# Designing a nanobody against a Rhodospirillales ferredoxin

The target is a (2Fe-2S) ferredoxin domain-containing protein from Rhodospirillales, possibly just one domain of it.

Target sequence: MPEDPPPFFDHHVFVCTNKGGCADEGSKKLAKHMKSQAKAMGLKRVRVNTTGCMGRCKFGPVFAVYPEGVWYSPQDRDDVEEILATHLRDGGRVERLMLPGRKR

Starting nanobody, numbered sequentially like the target: EVQLVESGGGLVQAGGSLRLSCVASGIILEDYIMAWYRQPPGNERDWVATIVEDLPTYADSVKGRFTVSRDNAKNTLYLQMNSLEPEDTATYYCWDRKNKIWGQGTLVTVSS

Predicted complex (target, then binder):
């Protein structure tokens, strides 16, 4: 297996805020909510950043979590809170919200 | 104006199979994230499966037994249910995640 250096964060969340796509679906507000709730929950080494288009705006809002490479489409604040608790805090997954990639 | 109509439910013996259909109008199914949920009697709705484009994801309880597909020409979403168990008894709903539109549901009863 390749030996990558350890990441700066345990979970780095990228949120698409492309105008005419994910931004129109409220992704900016959901990103702000995730930032606020992560801090309130005391989550260490979690970073939330907004981005331009990441190529899945059709299915927005789009939240991509790295280094795991898990992409989600949360629709409201409750969905964001579930991702925070189940994935970022507890190491699980919110399977119902996943955006799967193509398998090889 | 978006409507989802489920069908194909019924009474089936344990170990049997059913195929549920969800016919959509007012949307083009291929362009949307679609899902199946089920509501067992006296319980909340549970997620069953999601399909994004041609890529399905399943709840652990149905993996290997249920298959989601869609026929874009007929604008229809399917749920093929095999190896049915009494615990699968529920009203099954299709769901348009983005527009938050439910169908009216189709009842599946699995007898032991």
């Amino acid at each position: 297996m390749p030996e990558d250096p350890p990441p700066f964060f345990d979970h780095h969340v990228f949120v698409c805020t492309n105008k005419g796509g994910c931004a129109d679906e409220g992704s900016k507000k959901l990103a702000k909510h995730m930032k606020s709730q992560a801090k309130a929950m005391g989550l260490k080494r979690v970073r939330v950043n907004t981005t331009g288009c990441m190529g899945r705006c059709k299915f927005g809002p789009v939240f991509a979590v790295y280094p795991e490479g898990v992409w989600y489409s949360p629709q409201d604040r409750d969905d964001v809170e579930e991702i925070l608790a189940t994935h970022l805090r507890d190491g699980g997954r919110v399977e119902r919200l996943m955006l799967p990639g193509r398998k090889r | 104006e978006v409507q989802l109509v489920e069908s194909g439910g019924g009474l089936v013996q344990a170990g049997g199979s059913l195929r549920l259909s969800c016919v959509a109008s007012g949307i083009i199914l291929e362009d949307y994230i679609m899902a199946w949920y089920r509501q067992p009697p006296g319980n909340e709705r549970d997620w069953v499966a999601t399909i994004v484009e041609d890529l399905p994801t399943y709840a652990d309880s149905v993996k290997g037994r249920f298959t989601v597909s869609r026929d874009n020409a007929k604008n229809t979403l399917y749920l093929q249910m095999n190896s049915l168990e009494p615990e699968d008894t529920a009203t099954y709903y299709c769901w348009d995640r983005k527009n938050k539109i439910w169908g009216q549901g189709t009842l599946v009863t699995v007898s032991s």

The structures here are computer models, so every binding outcome is a prediction rather than a measurement.

## The CDR2 loop and its neighbors

What happens with histidine in place of the nanobody's Val52 and aspartate in place of its Leu55? Val52 rests against the target's Phe59 and Pro100, while Leu55 lies along the target's Pro100, Gly101 and Arg102. The design is predicted to bind far worse than the starting sequence, and it has no reliable modeled position on the target. Polar groups probably suit this ring-lined patch poorly, though either change could be responsible.

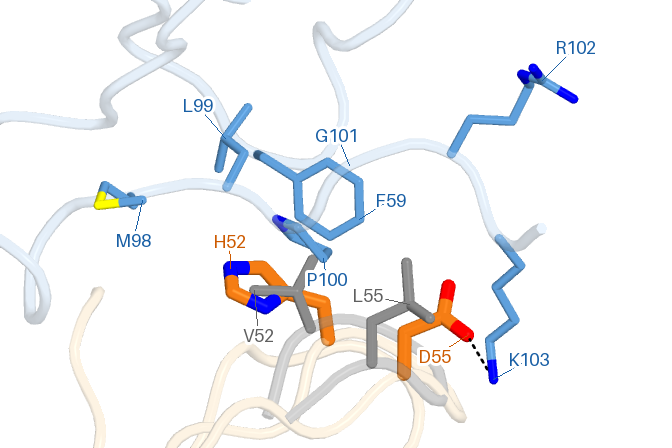
Histidine in place of Val52 and aspartate in place of Leu55 near target Phe59, Pro100 and Arg102, with old side chains gray, new ones orange and target residues blue. These views use one predicted model apiece and draw its polar contacts as dashes; the discussion ignores those that don't recur across predictions.

How about valine in place of Ile33 and lysine in place of Arg97? In CDR1, Ile33 touches the target's Phe59. In CDR3, Arg97 leans on target Gln75 and hydrogen-bonds to the backbone of target Arg96. Predicted binding is worse, so the parent sequence, meaning the best so far, stands. Val33 still reaches Phe59, and Lys97 keeps Gln75 but bonds to the target's Ser73 backbone instead. The smaller valine or the shifted bond might explain the decline.

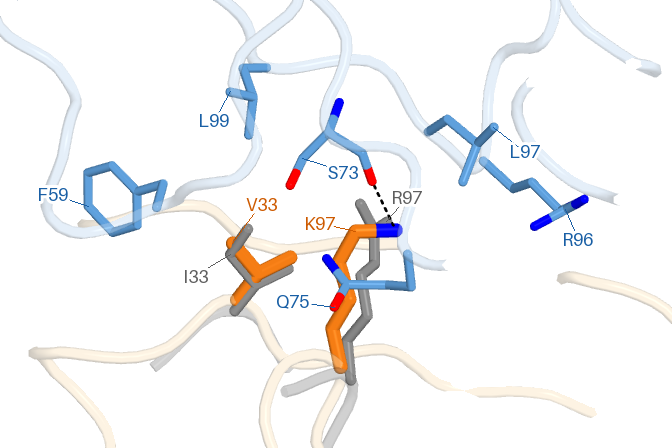
Valine in place of Ile33 and lysine in place of Arg97, with target Phe59, Ser73, Gln75 and Arg96.

What does glycine in place of Leu55 do by itself? The leucine covers the target loop from Pro100 to Arg102. This design is predicted to bind far worse, with no trustworthy docking arrangement. Glycine has no side chain to bury and loosens the backbone, suggesting that nonpolar bulk here helps seat CDR2.

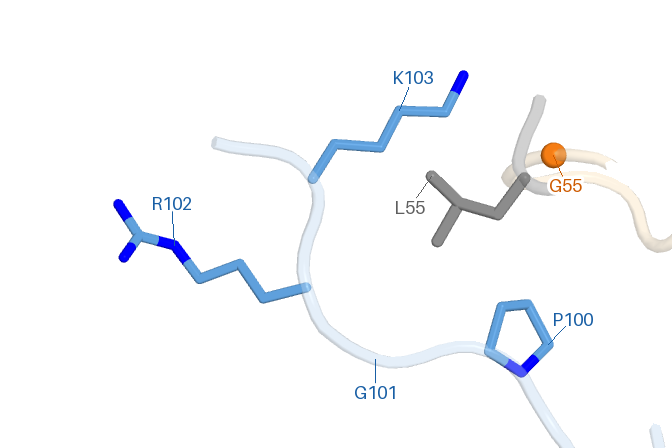
Glycine in place of Leu55, beside target Pro100, Gly101 and Arg102.

And glutamate in place of the nanobody's Tyr58, which only grazes the target's Glu95? The design is predicted to bind about as well as the parent sequence, and the change is not kept. The glutamate makes no lasting contact, so this position probably lies too far out to matter much.

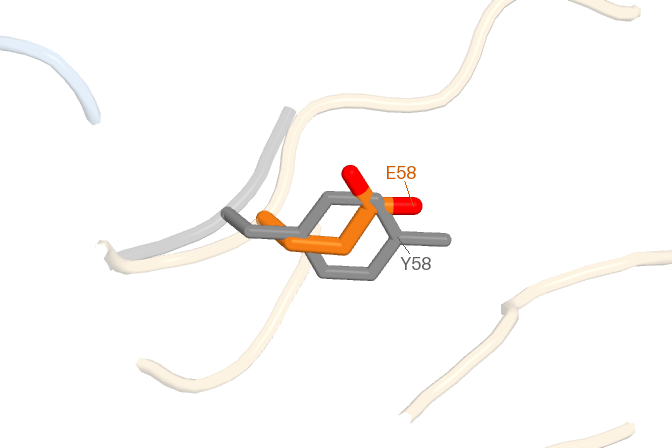
Glutamate in place of Tyr58, with no target residue near enough to draw.

What follows from arginine in place of Glu53, a CDR2 residue lying against the target's Phe59? Far worse binding is predicted, and the complex becomes uncertain. The target has Arg56 and Lys58 in the same loop, so a long, positive side chain plausibly meets repulsion.

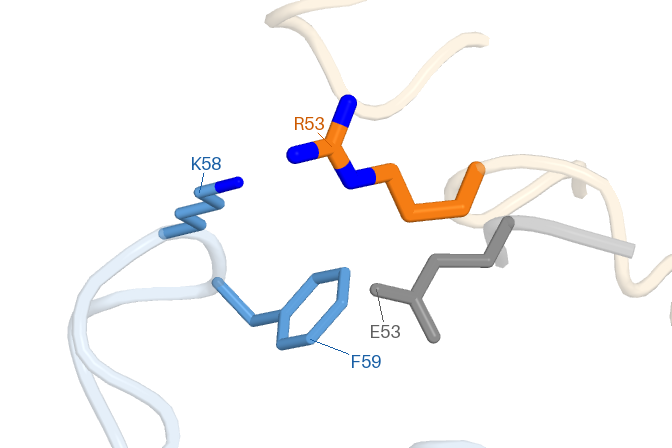
Arginine in place of Glu53, next to target Lys58 and Phe59.

How does the nanobody fare with methionine in place of Leu55 and leucine in place of Thr57? Leu55 spans target Pro100 to Arg102, whereas Thr57 just brushes target Glu95 and Pro100. The design is predicted to bind better and becomes the parent sequence.

Met55 keeps the leucine's partners, and Leu57 settles against the target's Met98 and Pro100. Elsewhere, Ile33 reaches target Leu99, Glu53 forms a salt bridge with target Arg56, and Arg97 bonds to the target's Ser73 backbone, although framework Lys63 loses its bridge to target Glu95. Broader hydrophobic coverage is a likely reason for the gain, but the two changes share the credit.

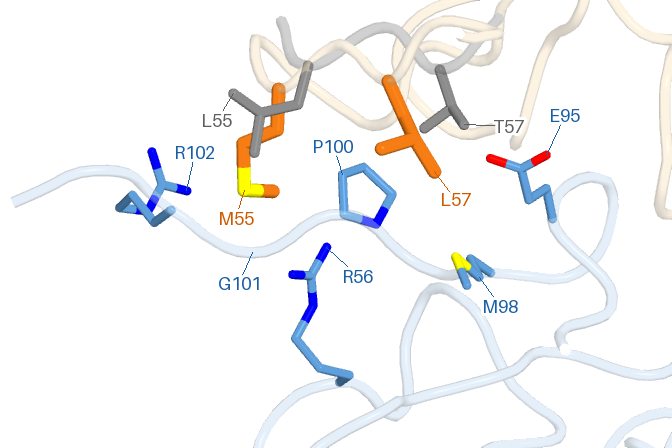
Methionine in place of Leu55 and leucine in place of Thr57, with target Met98, Pro100, Gly101 and Arg102.

## Charged contacts across the three loops

What comes of valine in place of Ile33 together with aspartate in place of Arg97? Ile33 now touches target Phe59 and Leu99. Arg97 lies against target Gln75 and Leu97 and hydrogen-bonds to the target backbone at Ser73, Arg96, Leu97 and Met98. The prediction is for far worse binding, without a dependable pose. Aspartate is short and cannot donate hydrogen bonds to backbone carbonyls, which may be the problem, though the valine could contribute.

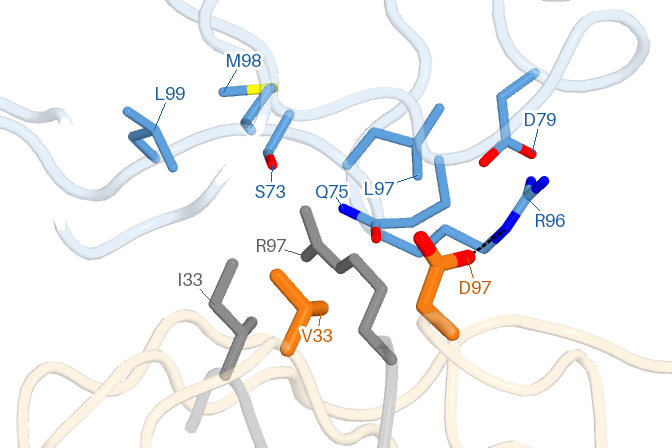
Valine in place of Ile33 and aspartate in place of Arg97, near target Ser73, Gln75 and Arg96 through Leu99.

What is the effect of isoleucine in place of Lys98, the CDR3 residue that forms a salt bridge with Glu25 on a target helix? This design is predicted to bind far worse. The isoleucine only skims target Gln75, and neighboring Arg97 loses its bond to target Ser73. The charge pair appears to be an anchor that also steadies the rest of CDR3.

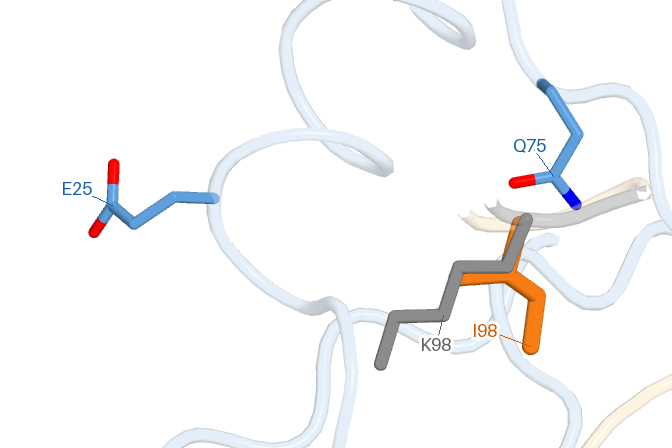
Isoleucine in place of Lys98, with target Glu25 and Gln75.

Next, what about serine in place of Glu53 and glycine in place of Asp54? Glu53 pairs with target Arg56 and touches Phe59, while Asp54 pairs with target Arg102. Binding is predicted to be far worse, and the model cannot place the nanobody with any certainty. Removing both acids probably leaves CDR2 with little to attract those arginines.

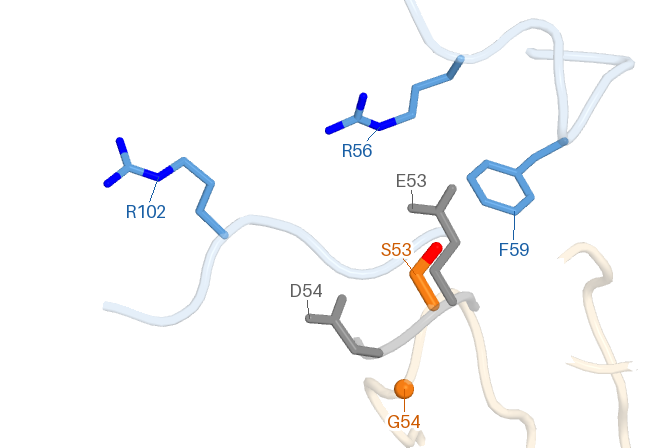
Serine in place of Glu53 and glycine in place of Asp54, with target Arg56, Phe59 and Arg102.

Where do proline in place of Asp31 and glycine in place of Lys98 lead? Asp31, in CDR1, forms a salt bridge with the target's Lys58, and the nanobody's Lys98 forms one with target Glu25. They lead to a design predicted to bind far worse.

Pro31 touches target Phe59, and Gly98 finds no stable partner. Glu53 switches from target Arg56 to Lys58 and Arg97 gains a bond to target Ser73, while Ile33 leaves target Leu99 and Met55 leaves target Gly101. Losing the lysine could be enough to explain this, so the proline's share is unclear.

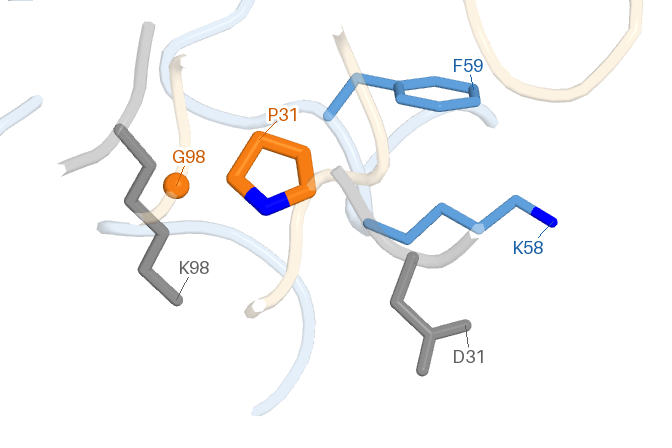
Proline in place of Asp31 and glycine in place of Lys98, with target Lys58 and Phe59 and the old binder overlaid on the new pose.

## Around the target's Pro100 loop

How do isoleucine in place of Pro56 and valine in place of Leu57 play out? The nanobody's Pro56 hardly meets target Pro100, while Leu57 contacts both that proline and target Met98. The pair is predicted to bind worse. Ile56 remains marginal, and Val57 keeps Pro100 but no longer reaches Met98. Valine may simply be too short, although losing proline's rigidity could also count.

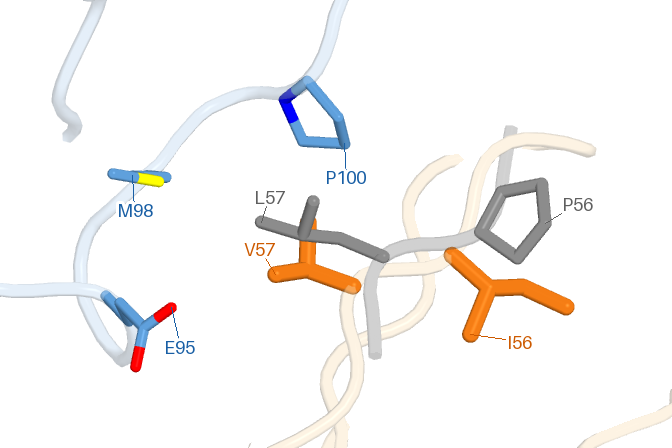
Isoleucine in place of Pro56 and valine in place of Leu57, beside target Met98 and Pro100.

What if the only change is glycine in place of Asp54, the salt-bridge partner of target Arg102? The design is predicted to bind far worse. Glycine holds no steady contact, and over in CDR3, Arg97 loses its bond to target Ser73. This change is costly even with Glu53 intact, probably because it removes a charge pair and makes the loop more flexible.

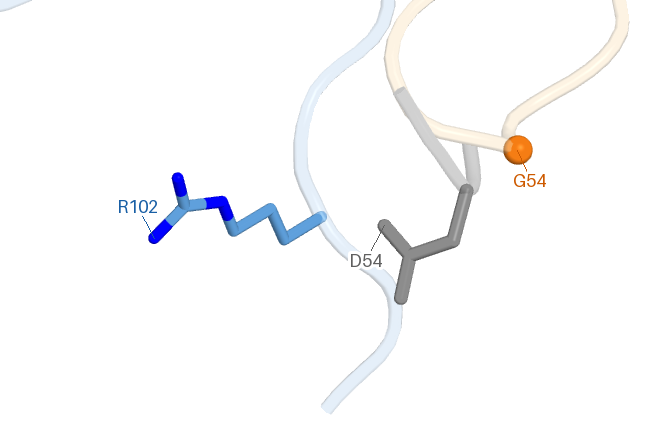
Glycine in place of Asp54, opposite target Arg102.

What results from glutamate in place of Val52 and leucine in place of Lys98? Val52 nestles against target Phe59 and Pro100, and Lys98 pairs with target Glu25. Predicted binding is far worse, and no convincing complex emerges. Putting a charge against nonpolar rings and removing the partner of Glu25 are both plausible causes.

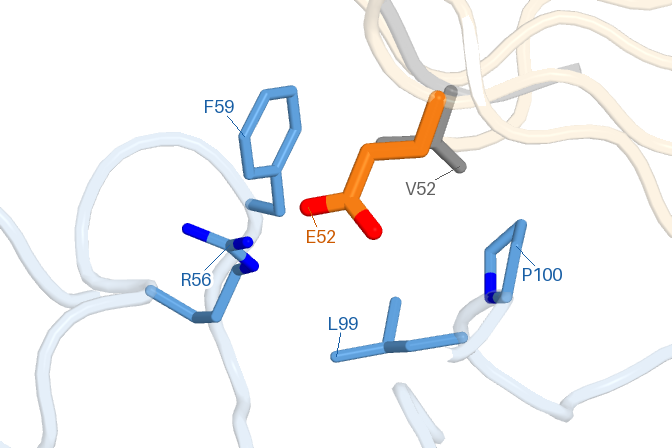
Glutamate in place of Val52, among target Arg56, Phe59, Leu99 and Pro100.

## CDR3 and the target surface near Gln75

How does the design respond to glutamine in place of Glu53 and proline in place of Arg97? Glu53 engages target Arg56 and Phe59, while Arg97 touches target Gln75 and bonds to the target backbone at Ser73 and from Arg96 to Met98. It is predicted to bind far worse, with its placement left in doubt. Glutamine lacks the charge for a salt bridge, and proline donates no hydrogen bonds and constrains the loop, so either may be at fault.

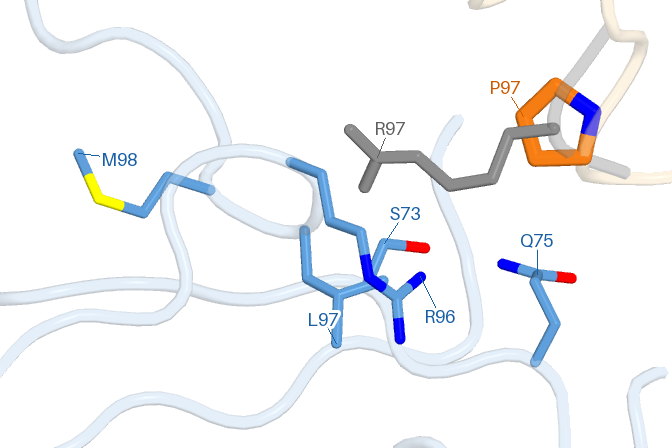
Proline in place of Arg97, with target Ser73, Gln75, Arg96, Leu97 and Met98.

And histidine in place of Arg97 alone, at the center of those same backbone bonds and the Gln75 contact? This design is predicted to bind better, and it takes over as the parent sequence. His97 keeps the bond to the target's Ser73 backbone and both touches and hydrogen-bonds to Gln75, while giving up target Arg96 through Met98. A compact ring may make its bonds at less cost in flexibility than arginine does. The position evidently does not need a long, charged side chain.

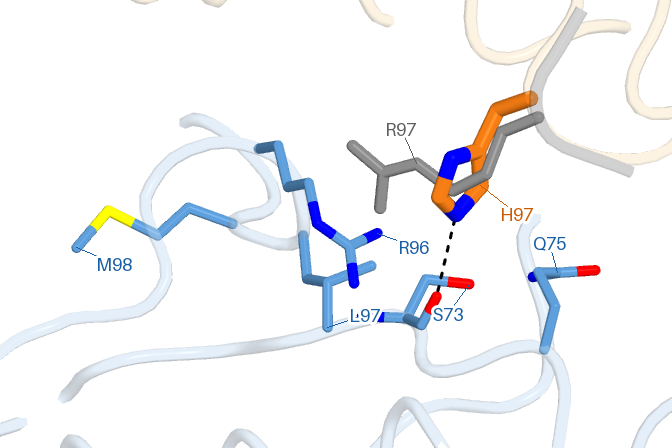
Histidine in place of Arg97, near target Ser73, Gln75 and Arg96 through Met98.

What do methionine in place of Ile33 and arginine in place of Lys100 bring? Ile33 contacts target Phe59 and Leu99, and the nanobody's Lys100 forms a salt bridge with target Asp76. Better binding is predicted, and both changes pass into the parent sequence.

Met33 keeps Leu99 but not Phe59, Arg100 preserves the bridge, and the nanobody's Thr50 now meets target Pro100. A flexible methionine might let the surfaces settle together, or arginine might hold the aspartate more firmly. The contacts do not say which.

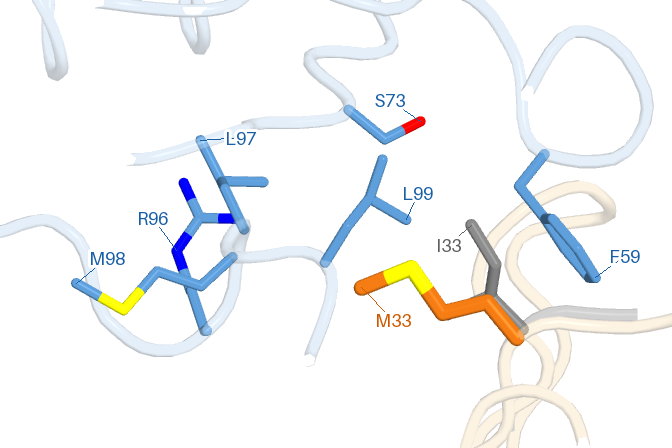
Methionine in place of Ile33, with target Phe59, Leu97, Met98 and Leu99.

## CDR2 between the target's Phe59 and Arg102

What happens with glutamate in place of Asp54 and threonine in place of Leu57? Asp54 pairs with target Arg102, and Leu57 covers target Met98 and Pro100. The design is predicted to bind far worse.

Glu54 touches target Lys103 and makes no bridge to Arg102, while Thr57 has no persistent contact. Met55 loses target Gly101 and Arg102, and Thr50 loses target Pro100, although Met33 picks up target Leu97. CDR2 seems to loosen, perhaps because the acid is too long, the threonine too small and polar, or both.

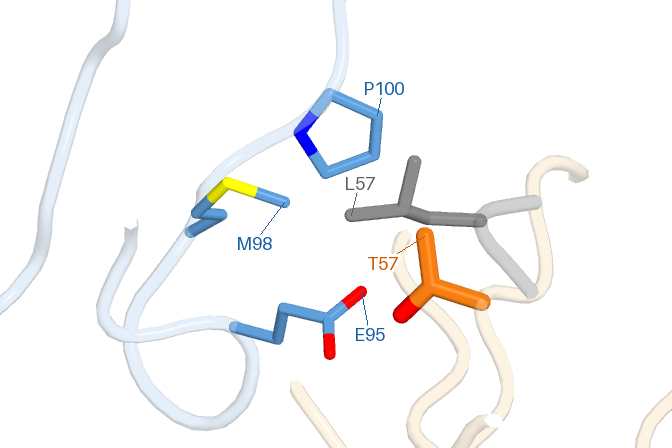
Threonine in place of Leu57, beside target Glu95, Met98 and Pro100.

How about glutamate in place of Val52 combined with valine in place of Arg100? Val52 sits on target Phe59 and Pro100, and Arg100 pairs with target Asp76. Here the prediction is far worse binding, with no well-defined complex. Every design with a polar residue at 52 has fared this way, suggesting a preference for hydrocarbon there. Each also carries a second change, however, in this case one that removes a salt bridge.

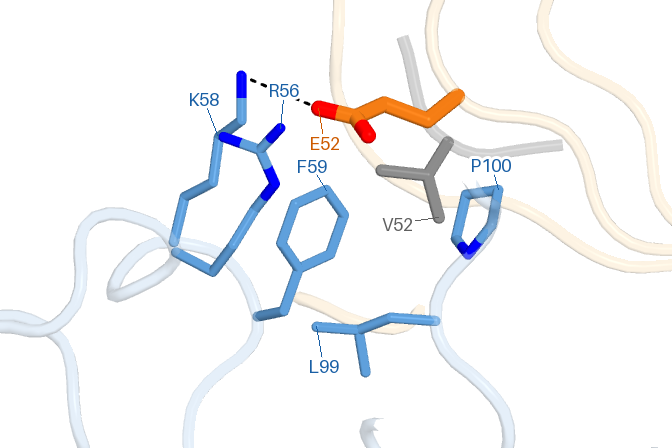
Glutamate in place of Val52, with target Arg56, Lys58, Phe59 and Pro100.

What does proline in place of Asp54 do, given the aspartate's pairing with target Arg102? The design is predicted to bind worse, and the parent sequence stays.

Pro54 lies along target Pro100 through Arg102. Glu53 trades its salt bridge with target Arg56 for a backbone hydrogen bond, Met55 shifts from target Gly101 toward Lys103, Thr50 leaves target Pro100, and His97 presses against target Ser73. Proline's packing may explain why the setback is smaller than glycine's was in an earlier parent sequence, but it does not appear to make up for the lost charge pair.

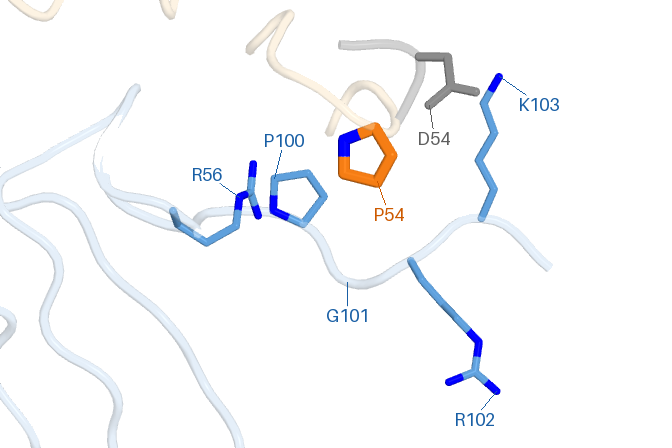
Proline in place of Asp54, with target Arg56 and Pro100 through Lys103.

## The whole interface

The best design carries Met33, Met55, Leu57, His97 and Arg100. It is predicted to bind far better than the starting nanobody, and its interface is modeled with confidence.

Final sequence: EVQLVESGGGLVQAGGSLRLSCVASGIILEDYMMAWYRQPPGNERDWVATIVEDMPLYADSVKGRFTVSRDNAKNTLYLQMNSLEPEDTATYYCWDHKNRIWGQGTLVTVSS

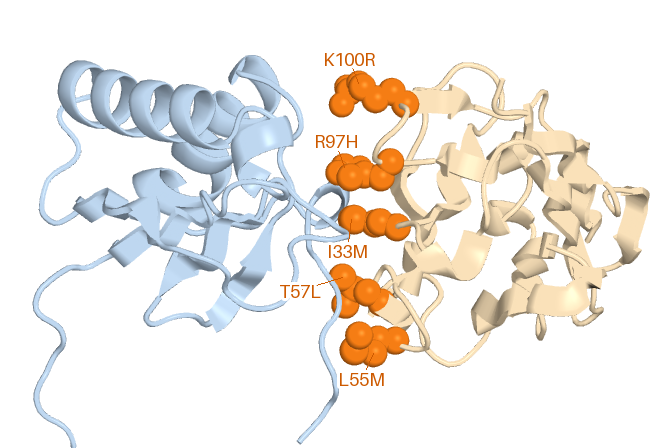
The final complex, with the target pale blue, the binder pale orange and side chains that differ from the start shown as orange spheres.

The predictions favor a nonpolar center built around the target's Pro100. On the nanobody, that means valine at 52 against target Phe59 and Pro100, methionine at 55 along target Pro100 to Arg102, and leucine at 57, long enough to reach target Met98. Met33 covers target Leu99 and Thr50 touches target Pro100, while framework Trp47 rests on the target helix at Glu95 and Arg96.

Around that center, they favor complementary charges. The nanobody's Asp31, Glu53 and Asp54 meet the target's Lys58, Arg56 and Arg102, respectively, while its Lys98 and Arg100 meet the target's Glu25 and Asp76. Single changes give the clearest support for Glu53, Asp54 and Lys98. At 97, the models prefer histidine, a compact hydrogen-bonding residue that sits by target Ser73 and Gln75.

They argue against glycine at 54 or 55, a positive charge at 53, and giving up the lysine at 98. Polar residues at 52, shorter ones at 33 or 57, and aspartate or proline at 97 also look unfavorable, though that evidence comes from paired changes.